The target is a hemerythrin-like domain-containing protein from the Agaricomycotina, a group of fungi. Its binding site is a mostly helical surface, where aromatic and aliphatic side chains mix with histidines and charged residues, and it includes a little of the loop at the end of the chain.

Target sequence: MSSGRLFSQDERRWNRLSTTMAHFHEWFKREFNVVYELADGSFNRRGMSLSNYLQEAKSLCTHLNFHHSLEERHIFPVLAERMPEFSEQAEDGRHIRSHKAIHKGLDDLERLIKKWSDDPSSYSPTEMRACLDSFRDVLFKHLDEEVDDLKGENMKKYWSLEEVDRIPM

The starting design was a 71-residue minibinder: MTQKEFEELAKEAEDVLQSLEEEAEKKYSDSLYGDAILLNWLIIIFKADPDGSADLLREMVKHFKKVLARQ

Predicted structure:
């Protein structure tokens, strides 16, 4: 027995997807919160130009879009074989519906980033906060719901442990 | 894809990952750490399903090389 007290290796294996997803989602929440907090112009007090701030906002968009693309192409199809909440069909799959709503907000944000990159004097803290607010709640709720749906107690209803081990995450 | 193609893309992606990790540490950049985390996950997917993920990996490698060039 190793010296460290660990929960069952089986319990960690059952929760692997949930734990891994939670770690990704902690980064996205932090990244969103930084962009949100600095929207009022306080990025200047952090030594950031507007251009630097907009690049951080663009990075958030890139990260969320690619993360969701990985899920939709490579993870959700596997999970959807048995778990309806991961269905690719919007009428059945709540996570694909959440992704669509979030991506609409990200498209709006990218349009504003381009507008302000082309005309920096038009930057508006009010418009930035309104855009972020338009999808903040859907985003944070989705990030939590996905982790919850992947918890070991739920995975046990649909999969063997060996099957969970083979999901590439 | 062929084994040679697989090995070449995996090496290219791993080199970009290393560069992202090094730059993220140098600049203490949450954005670059996020980039590295996403690329690492995609490399894992690629090694499990090369044919299904190769196009996305090439797209992400191209994108992250542009990110690194702007540093």
């Amino acid at each position: 027995m190793s010296s460290g007290r660990l929960f069952s290796q089986d319990e960690r294996r059952w929760n692997r997807l949930s734990t891994t997803m939670a770690h990704f989602h902690e980064w996205f929440k932090r990244e969103f919160n930084v962009v949100y907090e600095l929207a009022d112009g306080s990025f200047n007090r952090r030594g950031m130009s507007l251009s630097n701030y907009l690049q951080e906002a663009k990075s958030l968009c890139t990260h969320l879009n690619f993360h969701h693309s990985l899920e939709e192409r490579h993870i959700f199809p596997v999970l959807a074989e048995r778990m309806p909440e991961f269905s690719e069909q919007a009428e059945d799959g709540r996570h694909i519906r959440s992704h669509k709503a979030i991506h609409k907000g990200l498209d709006d944000l990218e349009r504003l980033i381009k507008k302000w990159s082309d005309d920096p004097s038009s930057y508006s803290p009010t418009e930035m906060r309104a855009c972020l607010d338009s999808f903040r709640d859907v985003l944070f709720k989705h990030l939590d719901e996905e982790v919850d749906d992947l918890k070991g107690e739920n995975m046990k209803k649909y999969w063997s442990l060996e099957e969970v081990d083979r999901i590439p995450m | 894809m062929t084994q040679k193609e697989f090995e070449e893309l995996a090496k290219e992606a791993e080199d970009v990952l290393q560069s992202l990790e090094e730059e993220a540490e140098k600049k203490y950049s949450d954005s670059l750490y996020g980039d590295a985390i996403l690329l690492n996950w995609l490399i894992i997917i690629f090694k499990a399903d090369p044919d299904g993920s190769a196009d996305l990996l090439r797209e992400m490698v191209k994108h992250f090389k542009k990110v690194l060039a702007r540093q």

The binder met the target through its second and third helices. Each round tested an edit on the parent, meaning the best design up to that point. All structures and changes in binding described here were predicted, and none was measured.

## Round 1: E59Y

E59Y, in the binder's third helix, was likely a setback. The glutamate had no steady contact with the target, and the tyrosine variant could not be placed with confidence, so the contacts offer no explanation. The parent kept E59.

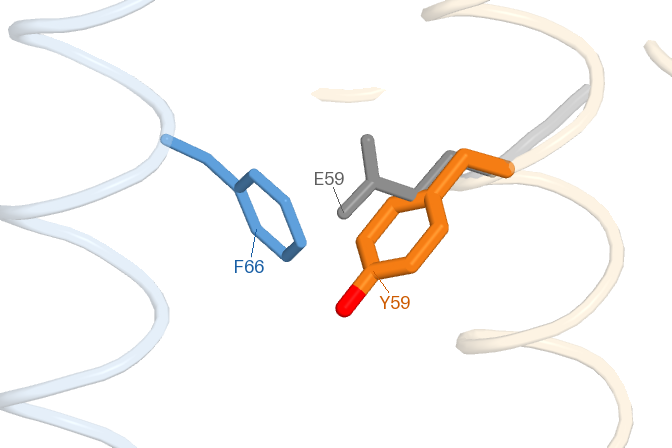
E59Y overlaid on the parent's pose near target F66, with the old side chain in gray, the new one in orange and the target's residue in blue. The close-ups each come from a single predicted structure, whose polar contacts are dashed; some don't hold up in repeat predictions, and the text doesn't count them.

## Round 2: D30L

In this binder, D30L greatly boosted predicted binding. The aspartate, in the second helix, had rested against target W27 and formed a salt bridge with target R30. Leucine gave up that bridge but lay across target W27, R30, E31 and V34.

Elsewhere, binder W41 and I44 reached target E71 and P168, respectively, while binder D35 and H63 lost some packing. Better coverage may have helped, as may removing a negative charge near target E31. D30L was carried forward.

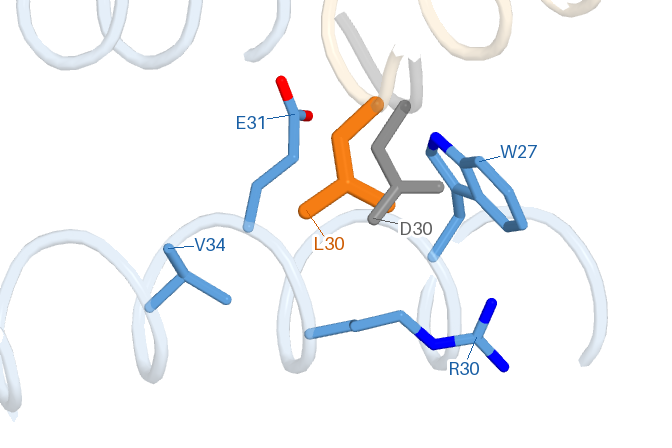
D30L with target W27, R30, E31 and V34.

## Round 3: S31N

The predicted verdict on S31N was weaker binding. This second-helix serine had hydrogen-bonded to target S59 and made a backbone hydrogen bond with target H63. Asparagine kept both and also pressed against S59. With no bond lost, the cause is unclear, though the spot may suit a smaller side chain. The serine stayed.

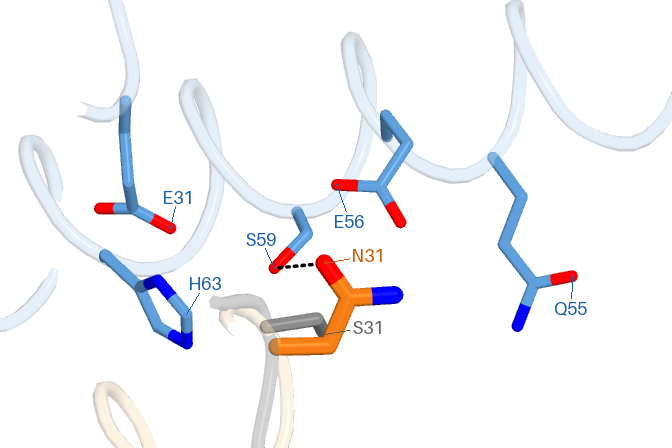
S31N with target E31, Q55, E56, S59 and H63.

## Round 4: S31Y

The outcome of S31Y was a large loss in modelled engagement of the target. Tyrosine spread over target E31, E56, S59 and H63, but the serine's hydrogen bonds disappeared. A bulky ring against this polar patch was apparently a poor exchange for them, and the edit was dropped.

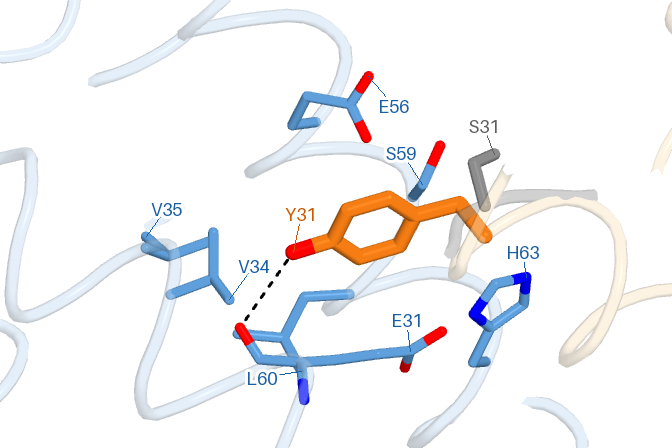
S31Y among target residues including E31, E56, S59 and H63.

## Round 5: Y33V

Y33V was likely a wash. Both side chains leaned on target W27 from the second helix, although in the variant binder L30 lost touch with target E31. A small hydrophobic group seemed to serve about as well as the ring. The parent kept Y33.

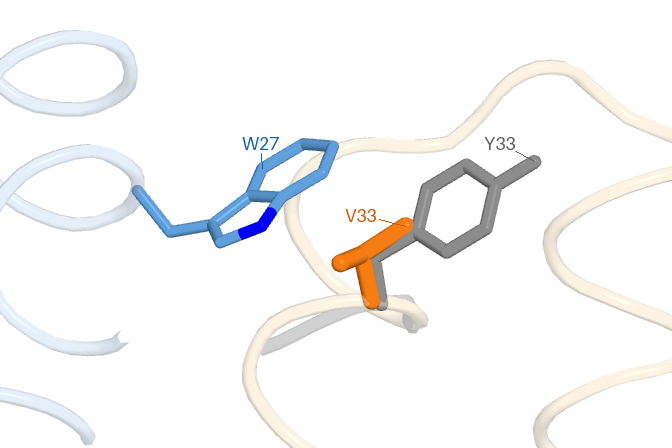
Y33V beside target W27.

## Round 6: A48S

In this binder, A48S did not appreciably alter predicted binding. Alanine, toward the end of the second helix, touched P168 in the target's loop, and serine did the same. The added hydroxyl found no hydrogen-bond partner on the target, and the edit was not kept.

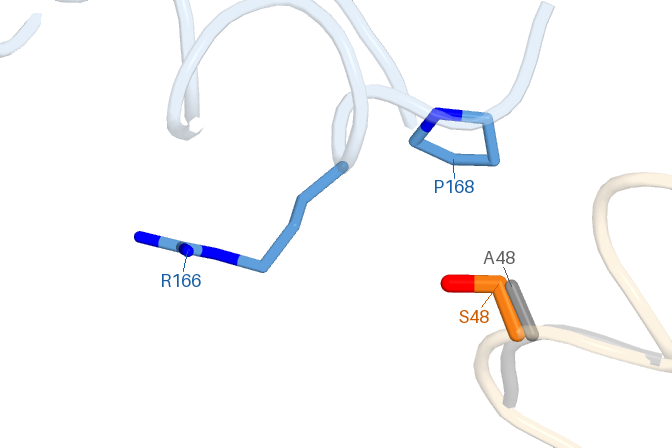
A48S with target R166 and P168.

## Round 7: S31H

With S31H, the computed verdict was much worse binding. Histidine retained the backbone hydrogen bond with target H63 and formed a new bond to target E56, but it only rested against target S59, where serine had hydrogen-bonded. Asparagine, tyrosine and histidine all add bulk and all fared worse, which suggests that size mattered here. S31 remained.

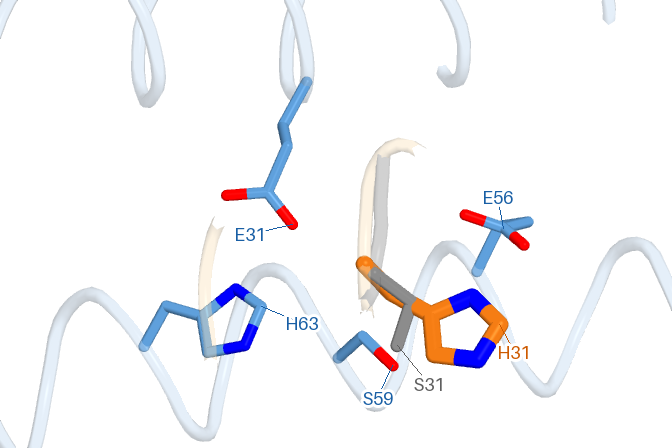
S31H with target E31, E56, S59 and H63.

## Round 8: W41N

W41N brought a large loss in predicted engagement. From the middle of the second helix, the tryptophan had contacted target F24, H67, L70, E71, I75 and M169 and hydrogen-bonded to the backbone of target P168. The asparagine variant had no reliable pose, so the loss cannot be traced to any particular contact. The parent was unchanged.

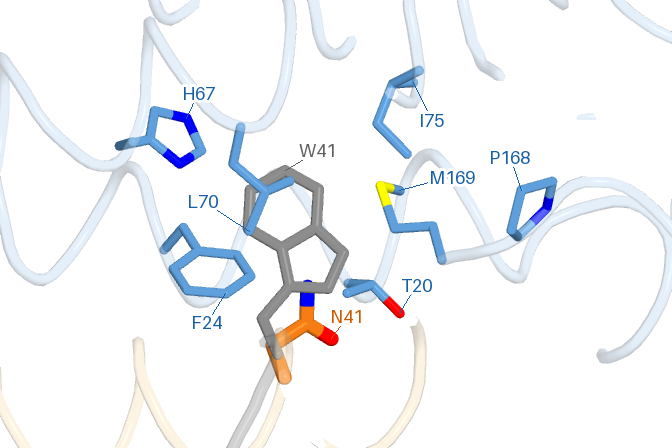
W41N with target T20, F24, H67, L70, I75, P168 and M169.

## Round 9: D35Q

D35Q was likely a major setback. The second-helix aspartate had held target H63 through side-chain and backbone hydrogen bonds, whereas glutamine simply lay against target W27 and H63. Binder L30 also came away from target W27, R30 and E31, although binder L38 and H63 gained some packing. The longer side chain may have both broken the bonds and unsettled this end of the helix. It was not adopted.

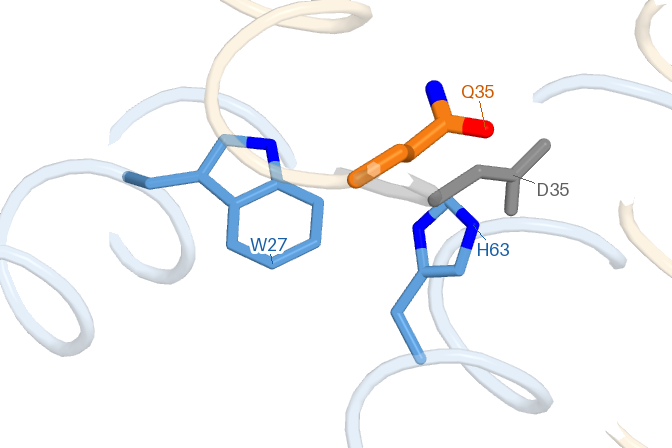
D35Q with target W27 and H63.

## Round 10: L30E

In this binder, L30E sharply reduced predicted binding. Leucine had covered target W27, R30, E31 and V34, while glutamate reached only W27. Binder W41 also lost its hydrogen bond to target P168. Both acidic residues had now done far worse than leucine, hinting that negative charge was unwelcome here despite the target's nearby arginine. Leucine stayed.

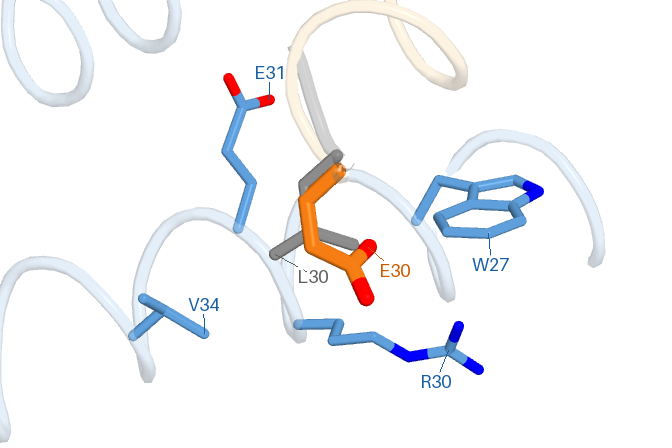
L30E with target W27, R30, E31 and V34.

## Round 11: L42A

The modelled verdict on L42A was improved binding. This second-helix leucine had only grazed target F66 and L70, while alanine sat against L70. Binder L56, on the third helix, gained contact with target S69, L70 and R73, though binder L38 lost target F66. Trimming the side chain may have let the third helix settle closer to the target. L42A joined D30L in the parent.

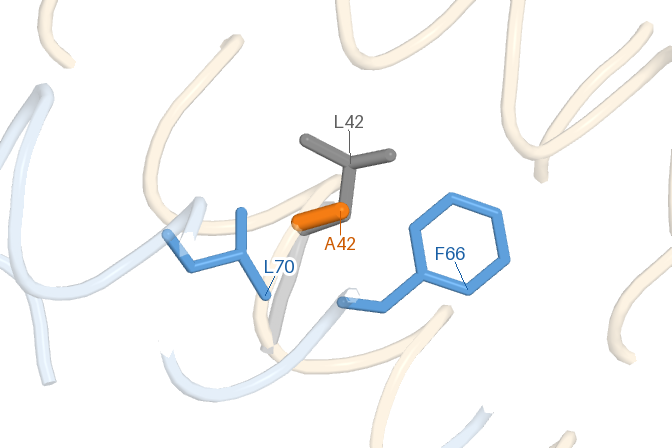
L42A with target F66 and L70.

## Round 12: L30R

For predicted engagement, L30R amounted to no real change. Leucine had touched target W27, R30 and E31. Arginine kept only W27 and brought its positive charge close to the target's R30. These contacts do not explain why it was tolerated, but the result suggests that avoiding an acid mattered more here than being hydrophobic. The parent kept L30.

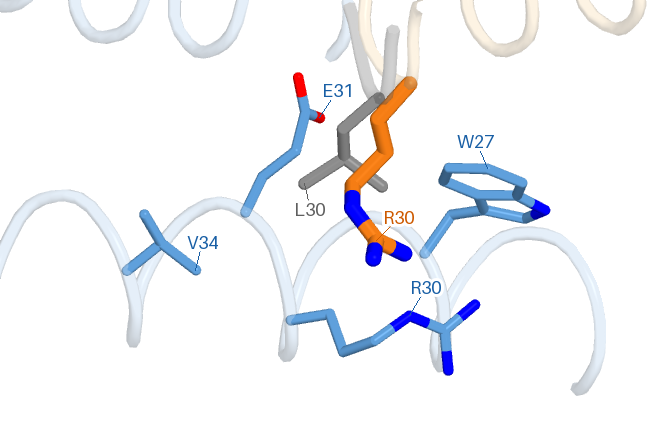
Binder edit L30R with the target's W27, R30, E31 and V34.

## Round 13: G34I

G34I was likely an improvement. Glycine, in the second helix, had scarcely reached target H63. Isoleucine nestled against target W27, F28, E31 and H63, although binder D35 lost its backbone hydrogen bond with that histidine. The branched hydrophobic side chain probably filled space that glycine had left empty beside the aromatic rings. G34I was carried forward.

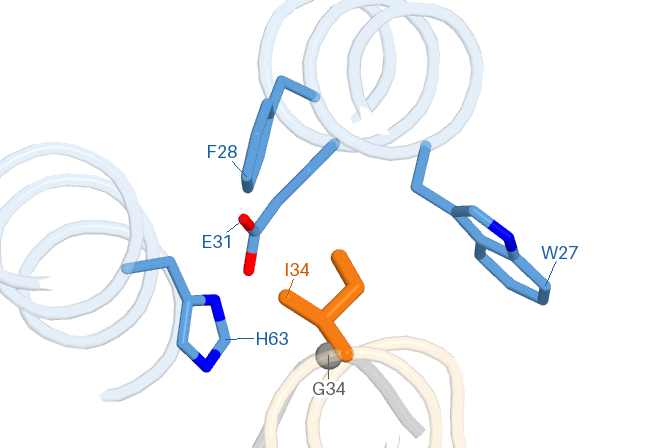
G34I with target W27, F28, E31 and H63.

## Round 14: I37V

In this binder, I37V left expected binding about the same. Isoleucine had spanned target F24 and W27 from the second helix, and the shorter valine touched only F24. Binder L30, Y33 and I34 also covered W27, which may have made that contact dispensable. The parent kept I37.

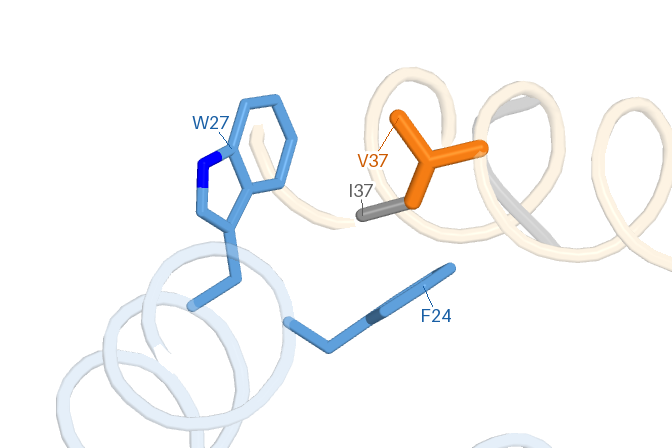
I37V with target F24 and W27.

## Round 15: D35S

The predicted verdict on D35S was that binding held steady. Serine preserved the aspartate's hydrogen bond to target H63, and binder L38 picked up target F28. Set beside D35Q, which was tested on an earlier parent, this suggests that a short hydrogen-bonding side chain counted for more than a negative charge. D35 remained.

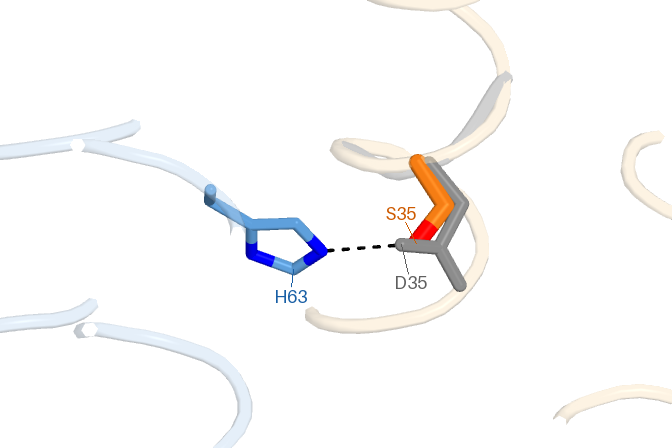
D35S beside target H63.

## Round 16: W41D

The outcome of W41D for modelled engagement was essentially no change. Aspartate touched only target F24, giving up the rest of the tryptophan's broad footprint and its hydrogen bond to target P168. Binder I45 gained target I75, while binder I44 lost P168.

The contacts do not explain why this was tolerated when the similarly sized asparagine fared so badly. The parent had acquired L42A/G34I in between, but no round tested whether that made the difference. The tryptophan stayed.

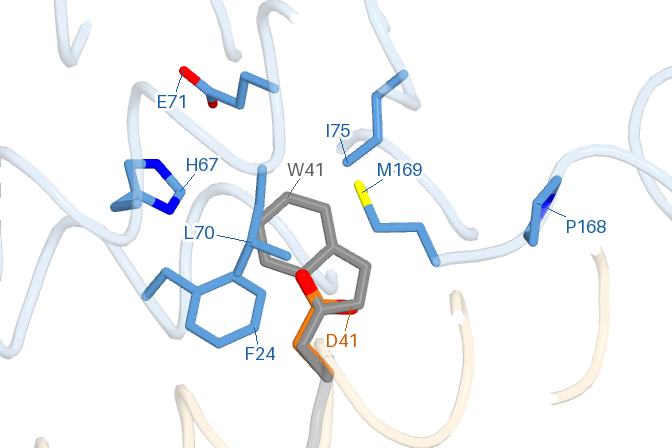
W41D with target F24, H67, L70, E71, I75, P168 and M169.

## Round 17: L56M

L56M was likely neutral. Methionine kept the third-helix leucine's contacts with target S69, L70 and R73 and extended to target F66, while binder S53 lost target H74. The gain and loss may have offset each other, and the parent kept L56.

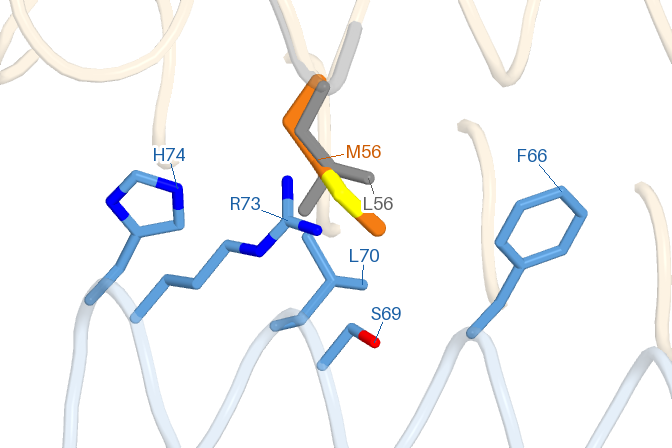
L56M with target F66, S69, L70, R73 and H74.

## Round 18: R70T

In this binder, R70T made little difference to computed binding. The arginine, at the end of the third helix, had only brushed target Q55, and threonine made no lasting contact. The position seemed peripheral to the interface, and the edit was not kept.

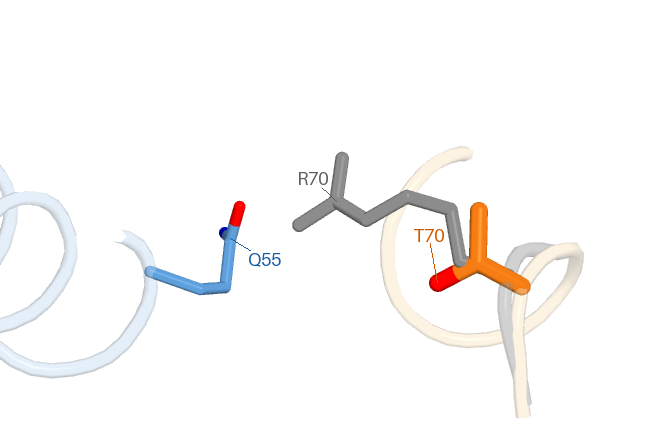
R70T near target Q55.

## The best design and what the predictions favor

The best design was the round 13 variant, D30L/G34I/L42A, which was predicted to bind far better than the start and had a confidently modelled interface.

Its sequence: MTQKEFEELAKEAEDVLQSLEEEAEKKYSLSLYIDAILLNWAIIIFKADPDGSADLLREMVKHFKKVLARQ

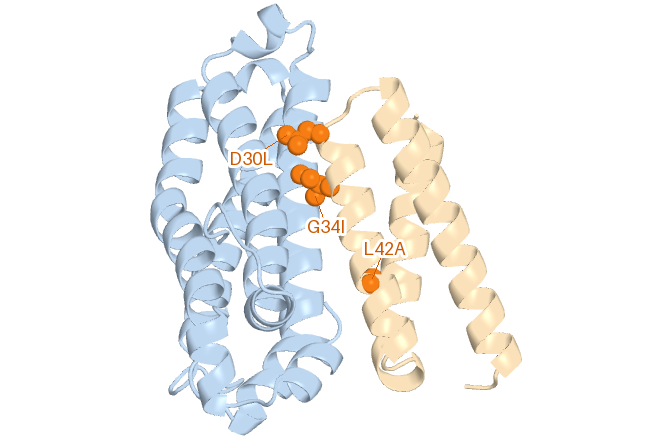
The final complex, with the target in pale blue, the binder in pale orange and side chains that differ from the start as orange spheres.

The predictions favor a binder whose second helix lays a mostly hydrophobic face along the site. Binder L30, Y33, I34 and I37 gathered around target W27, and binder L38 met target F24, H63 and H67. Isoleucine was preferred to glycine at binder position 34, and valine sufficed at 33 or 37. Position 30 accepted leucine or arginine.

Farther along, binder W41 reached from target F24 to the terminal loop, where binder I44, I45 and A48 touched target P168. Tryptophan is the cautious choice at 41, though its replacements gave conflicting evidence on whether it is needed. Alanine was favored over leucine at 42, and it came with third-helix packing around target L70, which either leucine or methionine at binder position 56 could supply.

For the polar contacts, the predictions favor short side chains: serine at binder position 31 for target S59, and aspartate or serine at 35 for target H63. They argue against acids at binder position 30, larger residues at 31, glutamine at 35 and, with less structural certainty, asparagine at 41 and tyrosine at 59.